# Nanobody mutations against a SET domain-containing protein

The target was a SET domain-containing protein from Pseudomonadota.

Target sequence: MPAIASRKSYRVGRSKTGLGLFATMPIKKGTRIIRYFGPILDCRIPEHDEIENKYLFELNGRWTIDGSVRKNLARYINHSCRPNAESDVRPRERKVFIRAIKNIEPGDEINYDYGSDYFKAYLKPIGCKCPSCENKRKKQRAEARAERAKVKARAERKAQKAGAKSLKKSTKKKKLNGHAVAKKSRARA

Starting nanobody, numbered sequentially along the chain: QVQLQESGGGLVQPGGSLRLSCIASGRTASINAIGWFRQVPGKERTFVSGIVLFGGEKYYVNSVKGRFTISRDRAKNTVYLQMNSLKPEDTAVYYCAAYSSSTREEYWGQGTQVTVSS

Folding the sequences together gives this model.
């Protein structure tokens, strides 16, 4: 008899940007993975229109899904500039589904394009924040930090040597004639 | 099937302020991002500011950071560009653009003139 154990094709897990949604089994292209779930806000009602959070999914000027509820695991789906999923917006049903646009392997992070890349093309230095692009930037930032630390350490060593040399130069100036003081100062450099 | 209507342009002195509005209508459910571009006669259209509707992430070109603020009003299906501390180099026709990542379609408004002059 087959085991009657319900297993979802996805699981919440840690990503480099916080929490993310990950495949637990192969997901075929075209599969409806998960619903973006939440209360339906009517923007004609002032109390609803005043709700602000980063999980609001607008359907149109009237209807918005408030995906900030605990049950909505789809809220953990992160952005990617090379997505494996997309949103399937159904305004008549007031529903949003997330659908695979590629075959997704177990362990892959499920992601979709929020539309961020549209503006990022015009802001080349900022780039994409997906895991691939962020890893590249992380490496570059670490290299820059190391270089700044080297420059700072050199500047501090020079300042310490300049201070000590100035102090020694002052005491030697009292002991030495003008010619020897000038020549000796250069020889110590 | 998406129409964009800009408004709020005009003539203003250096250091002045204007607020541009972009109202979206039609089949807006597929729109992921709305932003502003500007064009000086004889030059290419350039990016100014944009907002990603999901999550609300905002983008600005460096020359307007700290002076311009983009914002969204869901109920009015409108994006605003508050332009403060205006300079003569901000003079341009300002266009609203909307983007759908699922269809990769762009939609453009007709433009609104902003003139910063003493």

No binder here was made or tested; all structures and binding effects are predictions.

1. With E57G and Y59W, the binder likely ranked far below the starting design, the first reference. In CDR2, E57 had grazed target S116, while Y59 had rested against target F119, K120 and L123. The variant could not be placed reliably, so neither the flexible glycine nor the larger ring could be singled out.

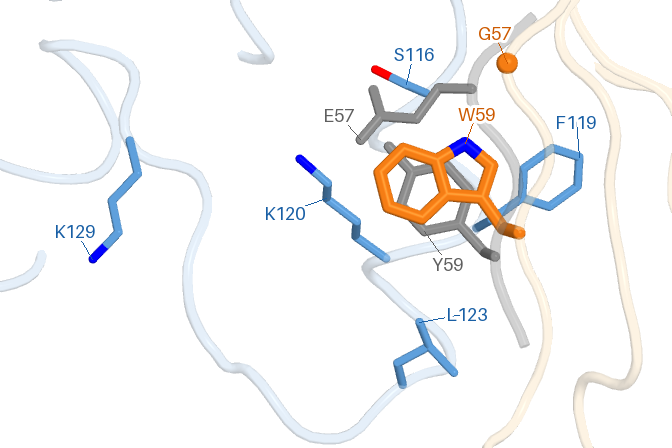
E57G and Y59W near target S116, F119, K120 and L123, with old side chains gray, new ones orange and target residues blue. In every panel, a dashed line is a polar contact in that particular model; the text counts only contacts that most of the models share.

2. N32Y with Y59F probably made a far worse binder. The small CDR1 residue N32 had lain against target Y114, where tyrosine may have been too bulky, while Y59F removed only a hydroxyl. No dependable complex emerged to distinguish their effects.

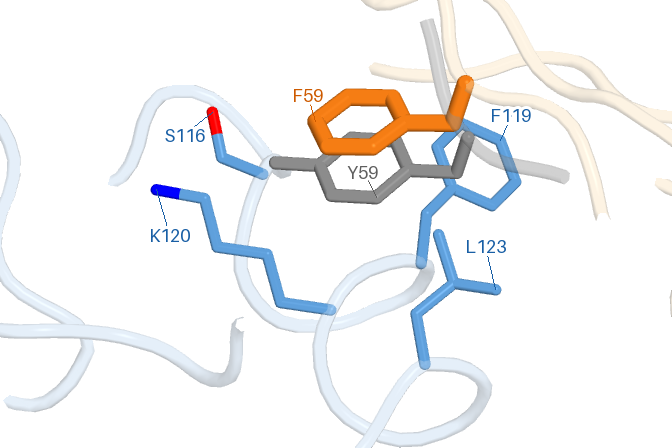
Y59F beside target F119, K120 and L123.

3. For G50A with I51H, the prediction was worse binding. In CDR2, A50 pressed against target F119, which glycine had only skimmed, but H51 made no lasting target contact. Binder F37 also gained contact with F119, while V52 and Y59 lost theirs, suggesting that packing was redistributed rather than improved.

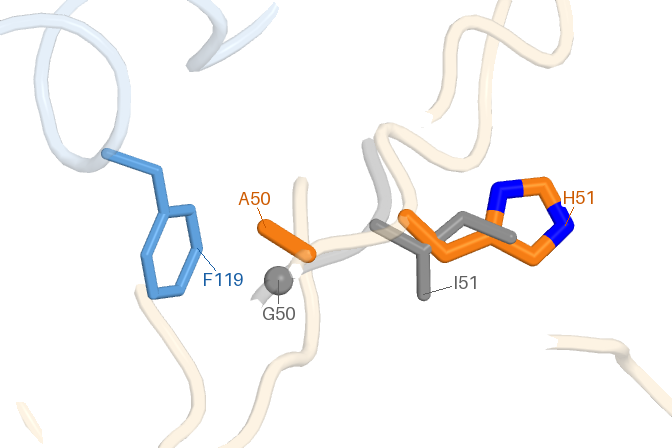
G50A and I51H near target F119.

4. With G35L and G50E, the binder likely fell far below the reference, and its placement was uncertain. Both glycines, in CDR1 and CDR2 respectively, had lightly touched target F119. Added bulk, or a charge beside that nonpolar ring, may have been hard to accommodate.

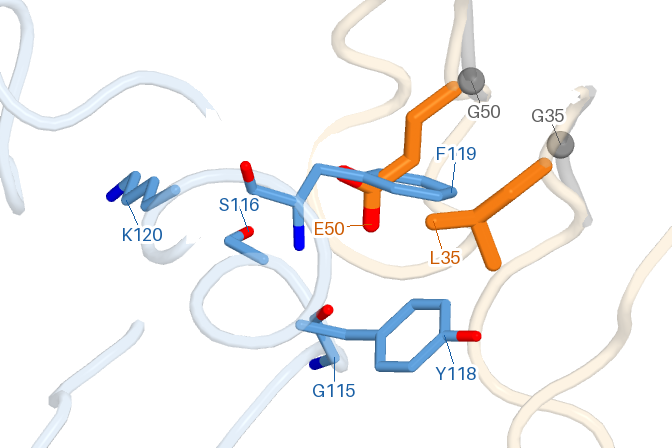
G35L and G50E near target Y118 and F119, overlaid on the reference pose.

5. G55D with Y59R was probably far worse, yielding no trustworthy binding mode. Binder G55 had brushed target K54, so aspartate might have offered a charge partner. Arginine at 59, however, may have been repelled by target K120.

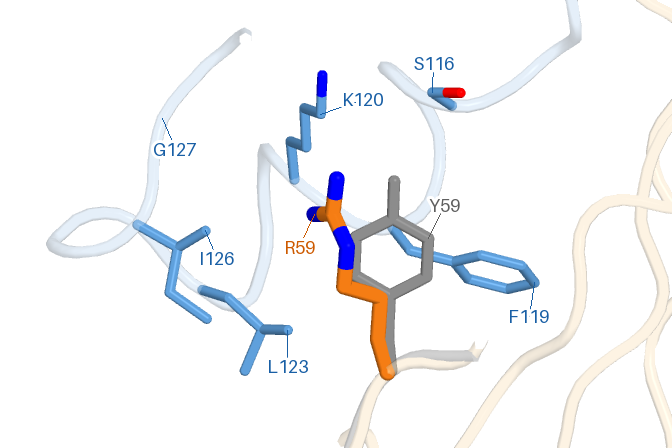
Y59R near target F119, K120 and L123, overlaid on the reference pose.

6. For G35N with S102D, the computed verdict was far worse binding, with the complex unresolved. Asparagine added a polar group where glycine had bordered target F119. In CDR3, S102 had just reached target E86, which an aspartate could repel.

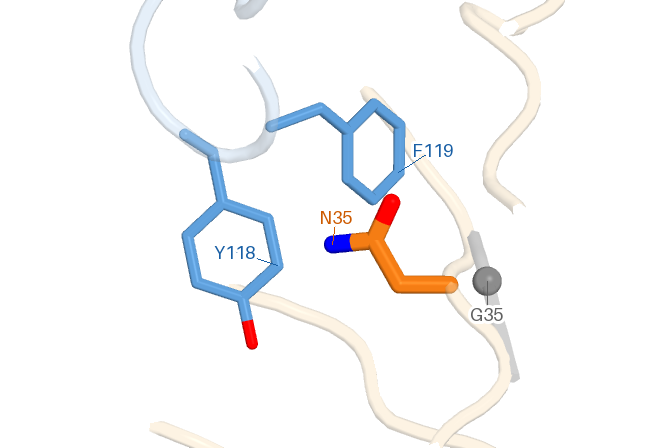
G35N near target Y118 and F119, overlaid on the reference pose.

7. With F54V and Y59W, the binder likely ranked far beneath the reference and lacked a convincing pose. The CDR2 ring of F54 had nestled among target Y36, Y55, L56, F57 and Y114. Valine was probably too small for this aromatic pocket, although Y59W might also have contributed.

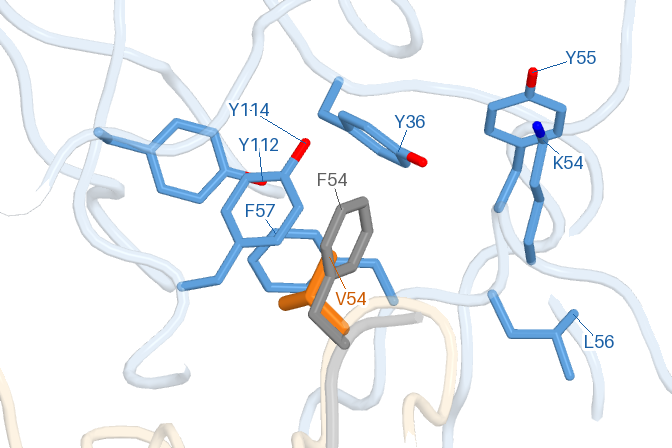
F54V among target Y36, Y55, L56, F57 and Y114.

8. G35L with F54Y probably gave a far worse binder, whose position remained unclear. Tyrosine kept a ring for the aromatic pocket but added a hydroxyl, while leucine added bulk near target F119. The pairing could not separate these effects.

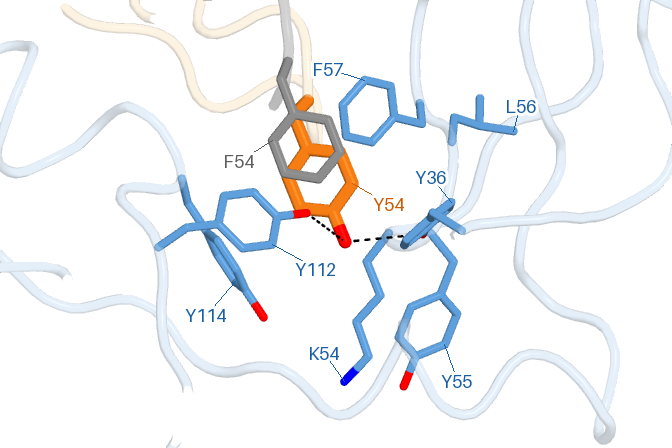
F54Y among target Y36, Y55, F57 and Y114.

9. For G50S with S101Y, the forecast was far worse binding, without a credible docking. In CDR3, S101 had touched target D113 and hydrogen-bonded to its backbone. Tyrosine may have crowded that spot, and serine at 50 added polarity beside target F119.

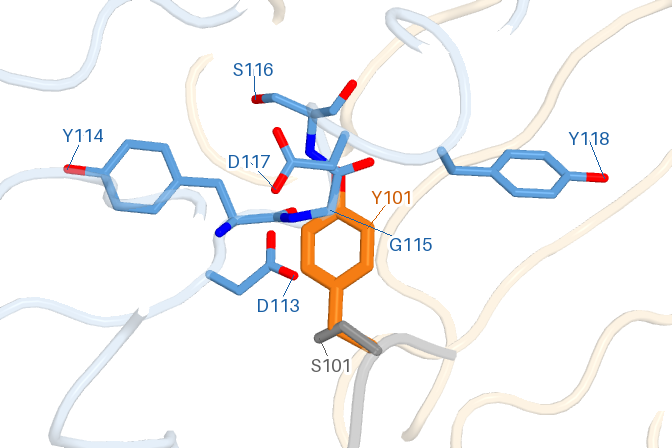
S101Y near target D113, Y114 and G115, overlaid on the reference pose.

10. With A29F and S101A, the binder likely ranked above the reference. In CDR1, F29 kept alanine's contact with target V89 and extended to P91, plausibly covering more nonpolar surface. A101 still leaned on target D113, so the lost hydrogen bond appeared dispensable. Both mutations were carried forward as the new reference.

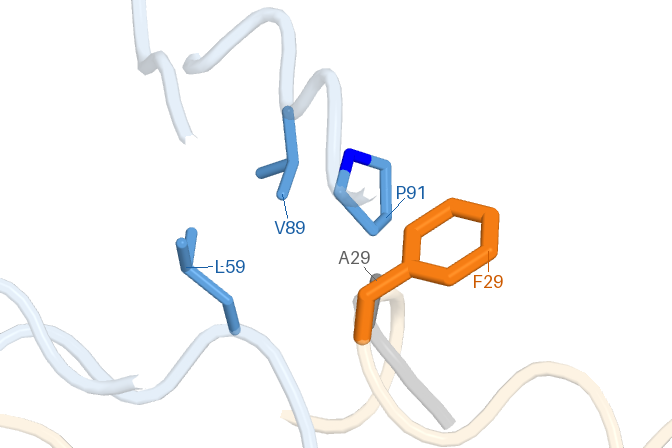
A29F near target L59, V89 and P91, with the old binder overlaid on the new pose.

11. Y59E with E106D was probably a better binder. E59 gave up tyrosine's packing and only skimmed target K120 and L123, though its charge may have suited the lysine. In CDR3, E106 had merely rested against target Y118 in the reference; the shorter D106 also hydrogen-bonded to it. The binder shifted, and its Y99 gained a hydrogen bond to target D113. Neither mutation could be credited alone, and both joined the reference.

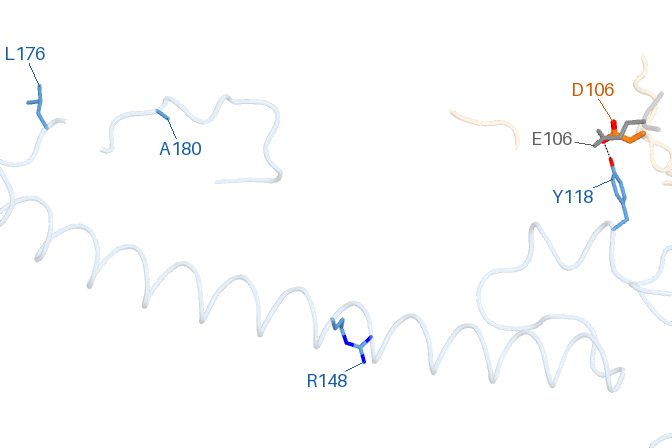
E106D beside target Y118.

12. For F29L with F54G, the prediction was far worse binding. L29 left target V89 and P91 and only grazed L59 and N60, while G54 largely vacated the aromatic pocket. The binder moved, and its R27 formed a salt bridge with target E58, apparently too little to offset the loss of both rings.

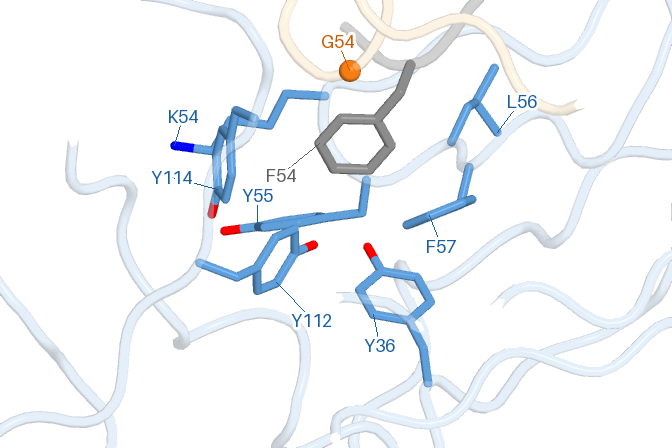
F54G among target Y36, K54, Y55, L56, F57 and Y114.

13. With F54Y and E59Y, the binder likely ranked alongside the reference, which was retained. Y54 occupied the pocket and hydrogen-bonded to target Y36. In a shifted pose, the restored Y59 again lay against target F119, K120 and L123. Tyrosine thus seemed tolerable at 54, although opposing effects of the two mutations could have cancelled.

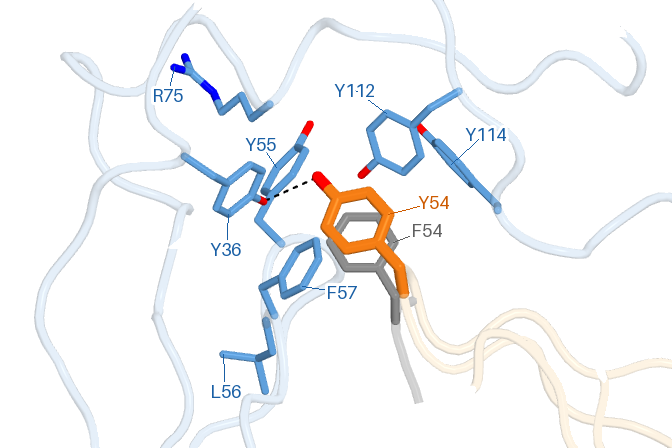
F54Y among target Y36, Y55, L56, F57 and Y114.

14. G35L with D106N probably made a worse binder. L35 met target Y118 and F119, and N106 preserved both the packing and the hydrogen bond with Y118. The pose changed, and binder F37 lost contact with F119 while V52 and E59 gained it. These contacts did not explain the decline; crowding or the lost charge might have.

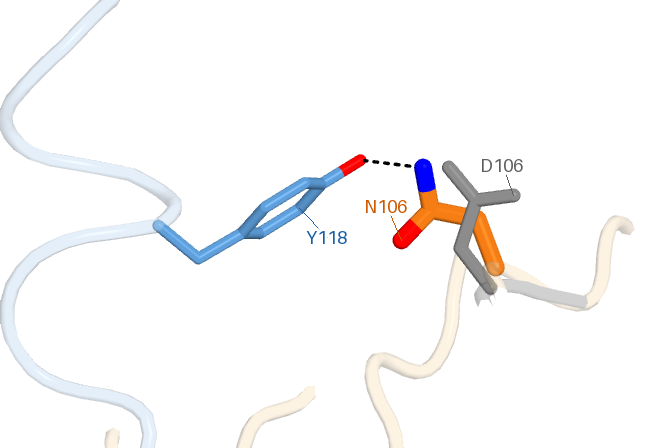
D106N beside target Y118.

15. For G35D with L53E, the computed verdict was far worse binding, with no well-defined complex. Aspartate brought a charge toward the nonpolar target F119. In CDR2, L53 had brushed target E58, which a glutamate could repel.

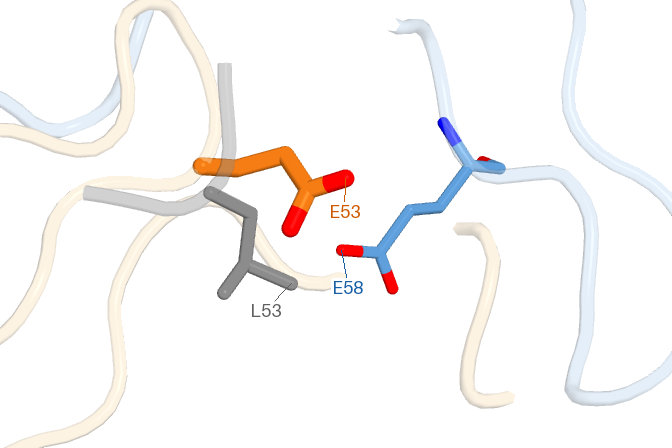
L53E near target E58, overlaid on the reference pose.

16. With I34M and F54P, the binder likely ranked far below the reference. In CDR1, M34 only grazed target F119, as isoleucine had. P54 kept just faint contact with target L56 and Y114, and the displaced binder's F29 left target V89 and P91. Emptying the aromatic pocket was the more plausible cause.

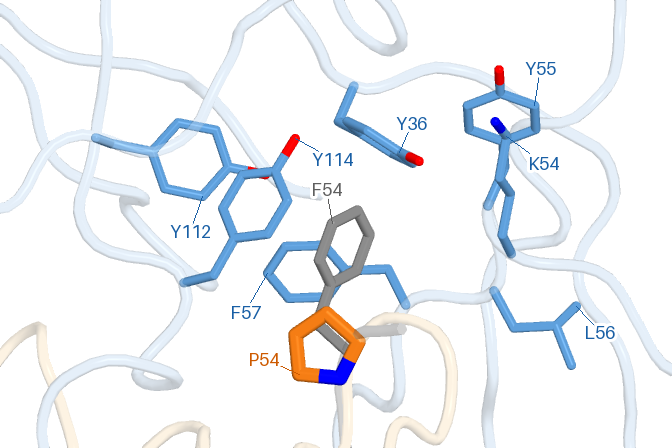
F54P among target Y36, L56, F57 and Y114.

17. Y99M with A101D was probably far worse, and its binding mode could not be established. Binder Y99 had hydrogen-bonded to target D113 and lain against G115 and Y118. Methionine lacked its ring and hydroxyl, while aspartate at 101 risked repulsion from D113.

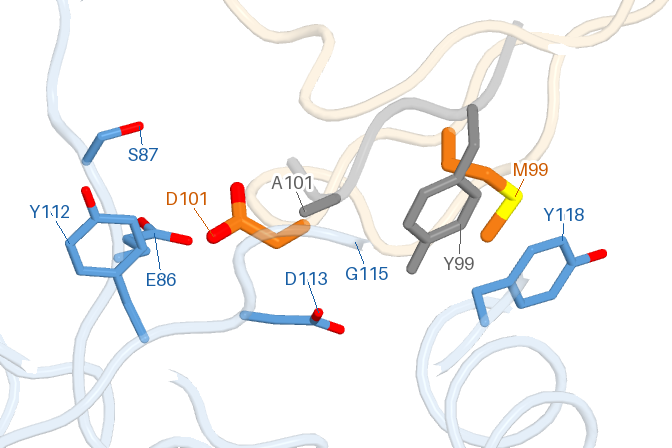
Y99M and A101D near target D113, G115 and Y118.

The best design was variant 11, carrying A29F, Y59E, S101A and E106D. It was predicted to bind far better than the start, with moderate confidence in its interface.

Final sequence: QVQLQESGGGLVQPGGSLRLSCIASGRTFSINAIGWFRQVPGKERTFVSGIVLFGGEKEYVNSVKGRFTISRDRAKNTVYLQMNSLKPEDTAVYYCAAYSASTREDYWGQGTQVTVSS

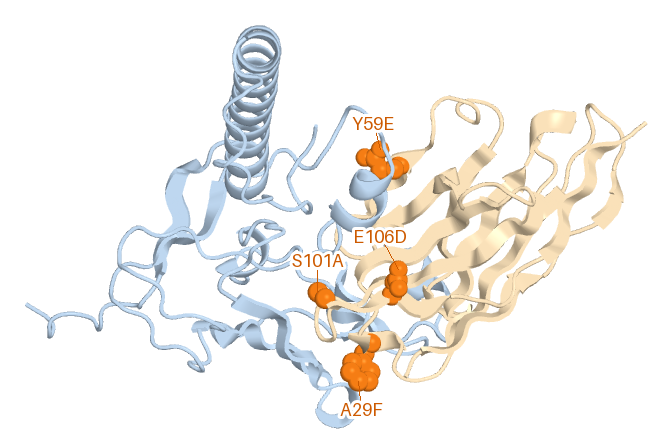
The final complex, with the target pale blue, the binder pale orange and the side chains changed from the start shown as orange spheres.

The predictions favored an aromatic ring at binder position 54, phenylalanine or possibly tyrosine, in the pocket of target Y36, Y55, F57 and Y114. They also favored F29 against target V89 and P91. Framework residues F37 and F47, never mutated, covered the target helix around F119 and Y122.

Around target D113 and Y118, the preferred binder combination was Y99, a small uncharged residue at 101, and a hydrogen-bonding aspartate at 106. Position 59 accepted glutamate or tyrosine. In the final model, binder E57, R72 and R74 formed salt bridges with target K120, E58 and E52, respectively.

The predictions argued against shrinking residue 54, replacing the glycines at 35 and 50 near target F119, and placing acids beside target E58, E86 or D113. Because every variant combined two mutations, these preferences remained inferences rather than isolated effects.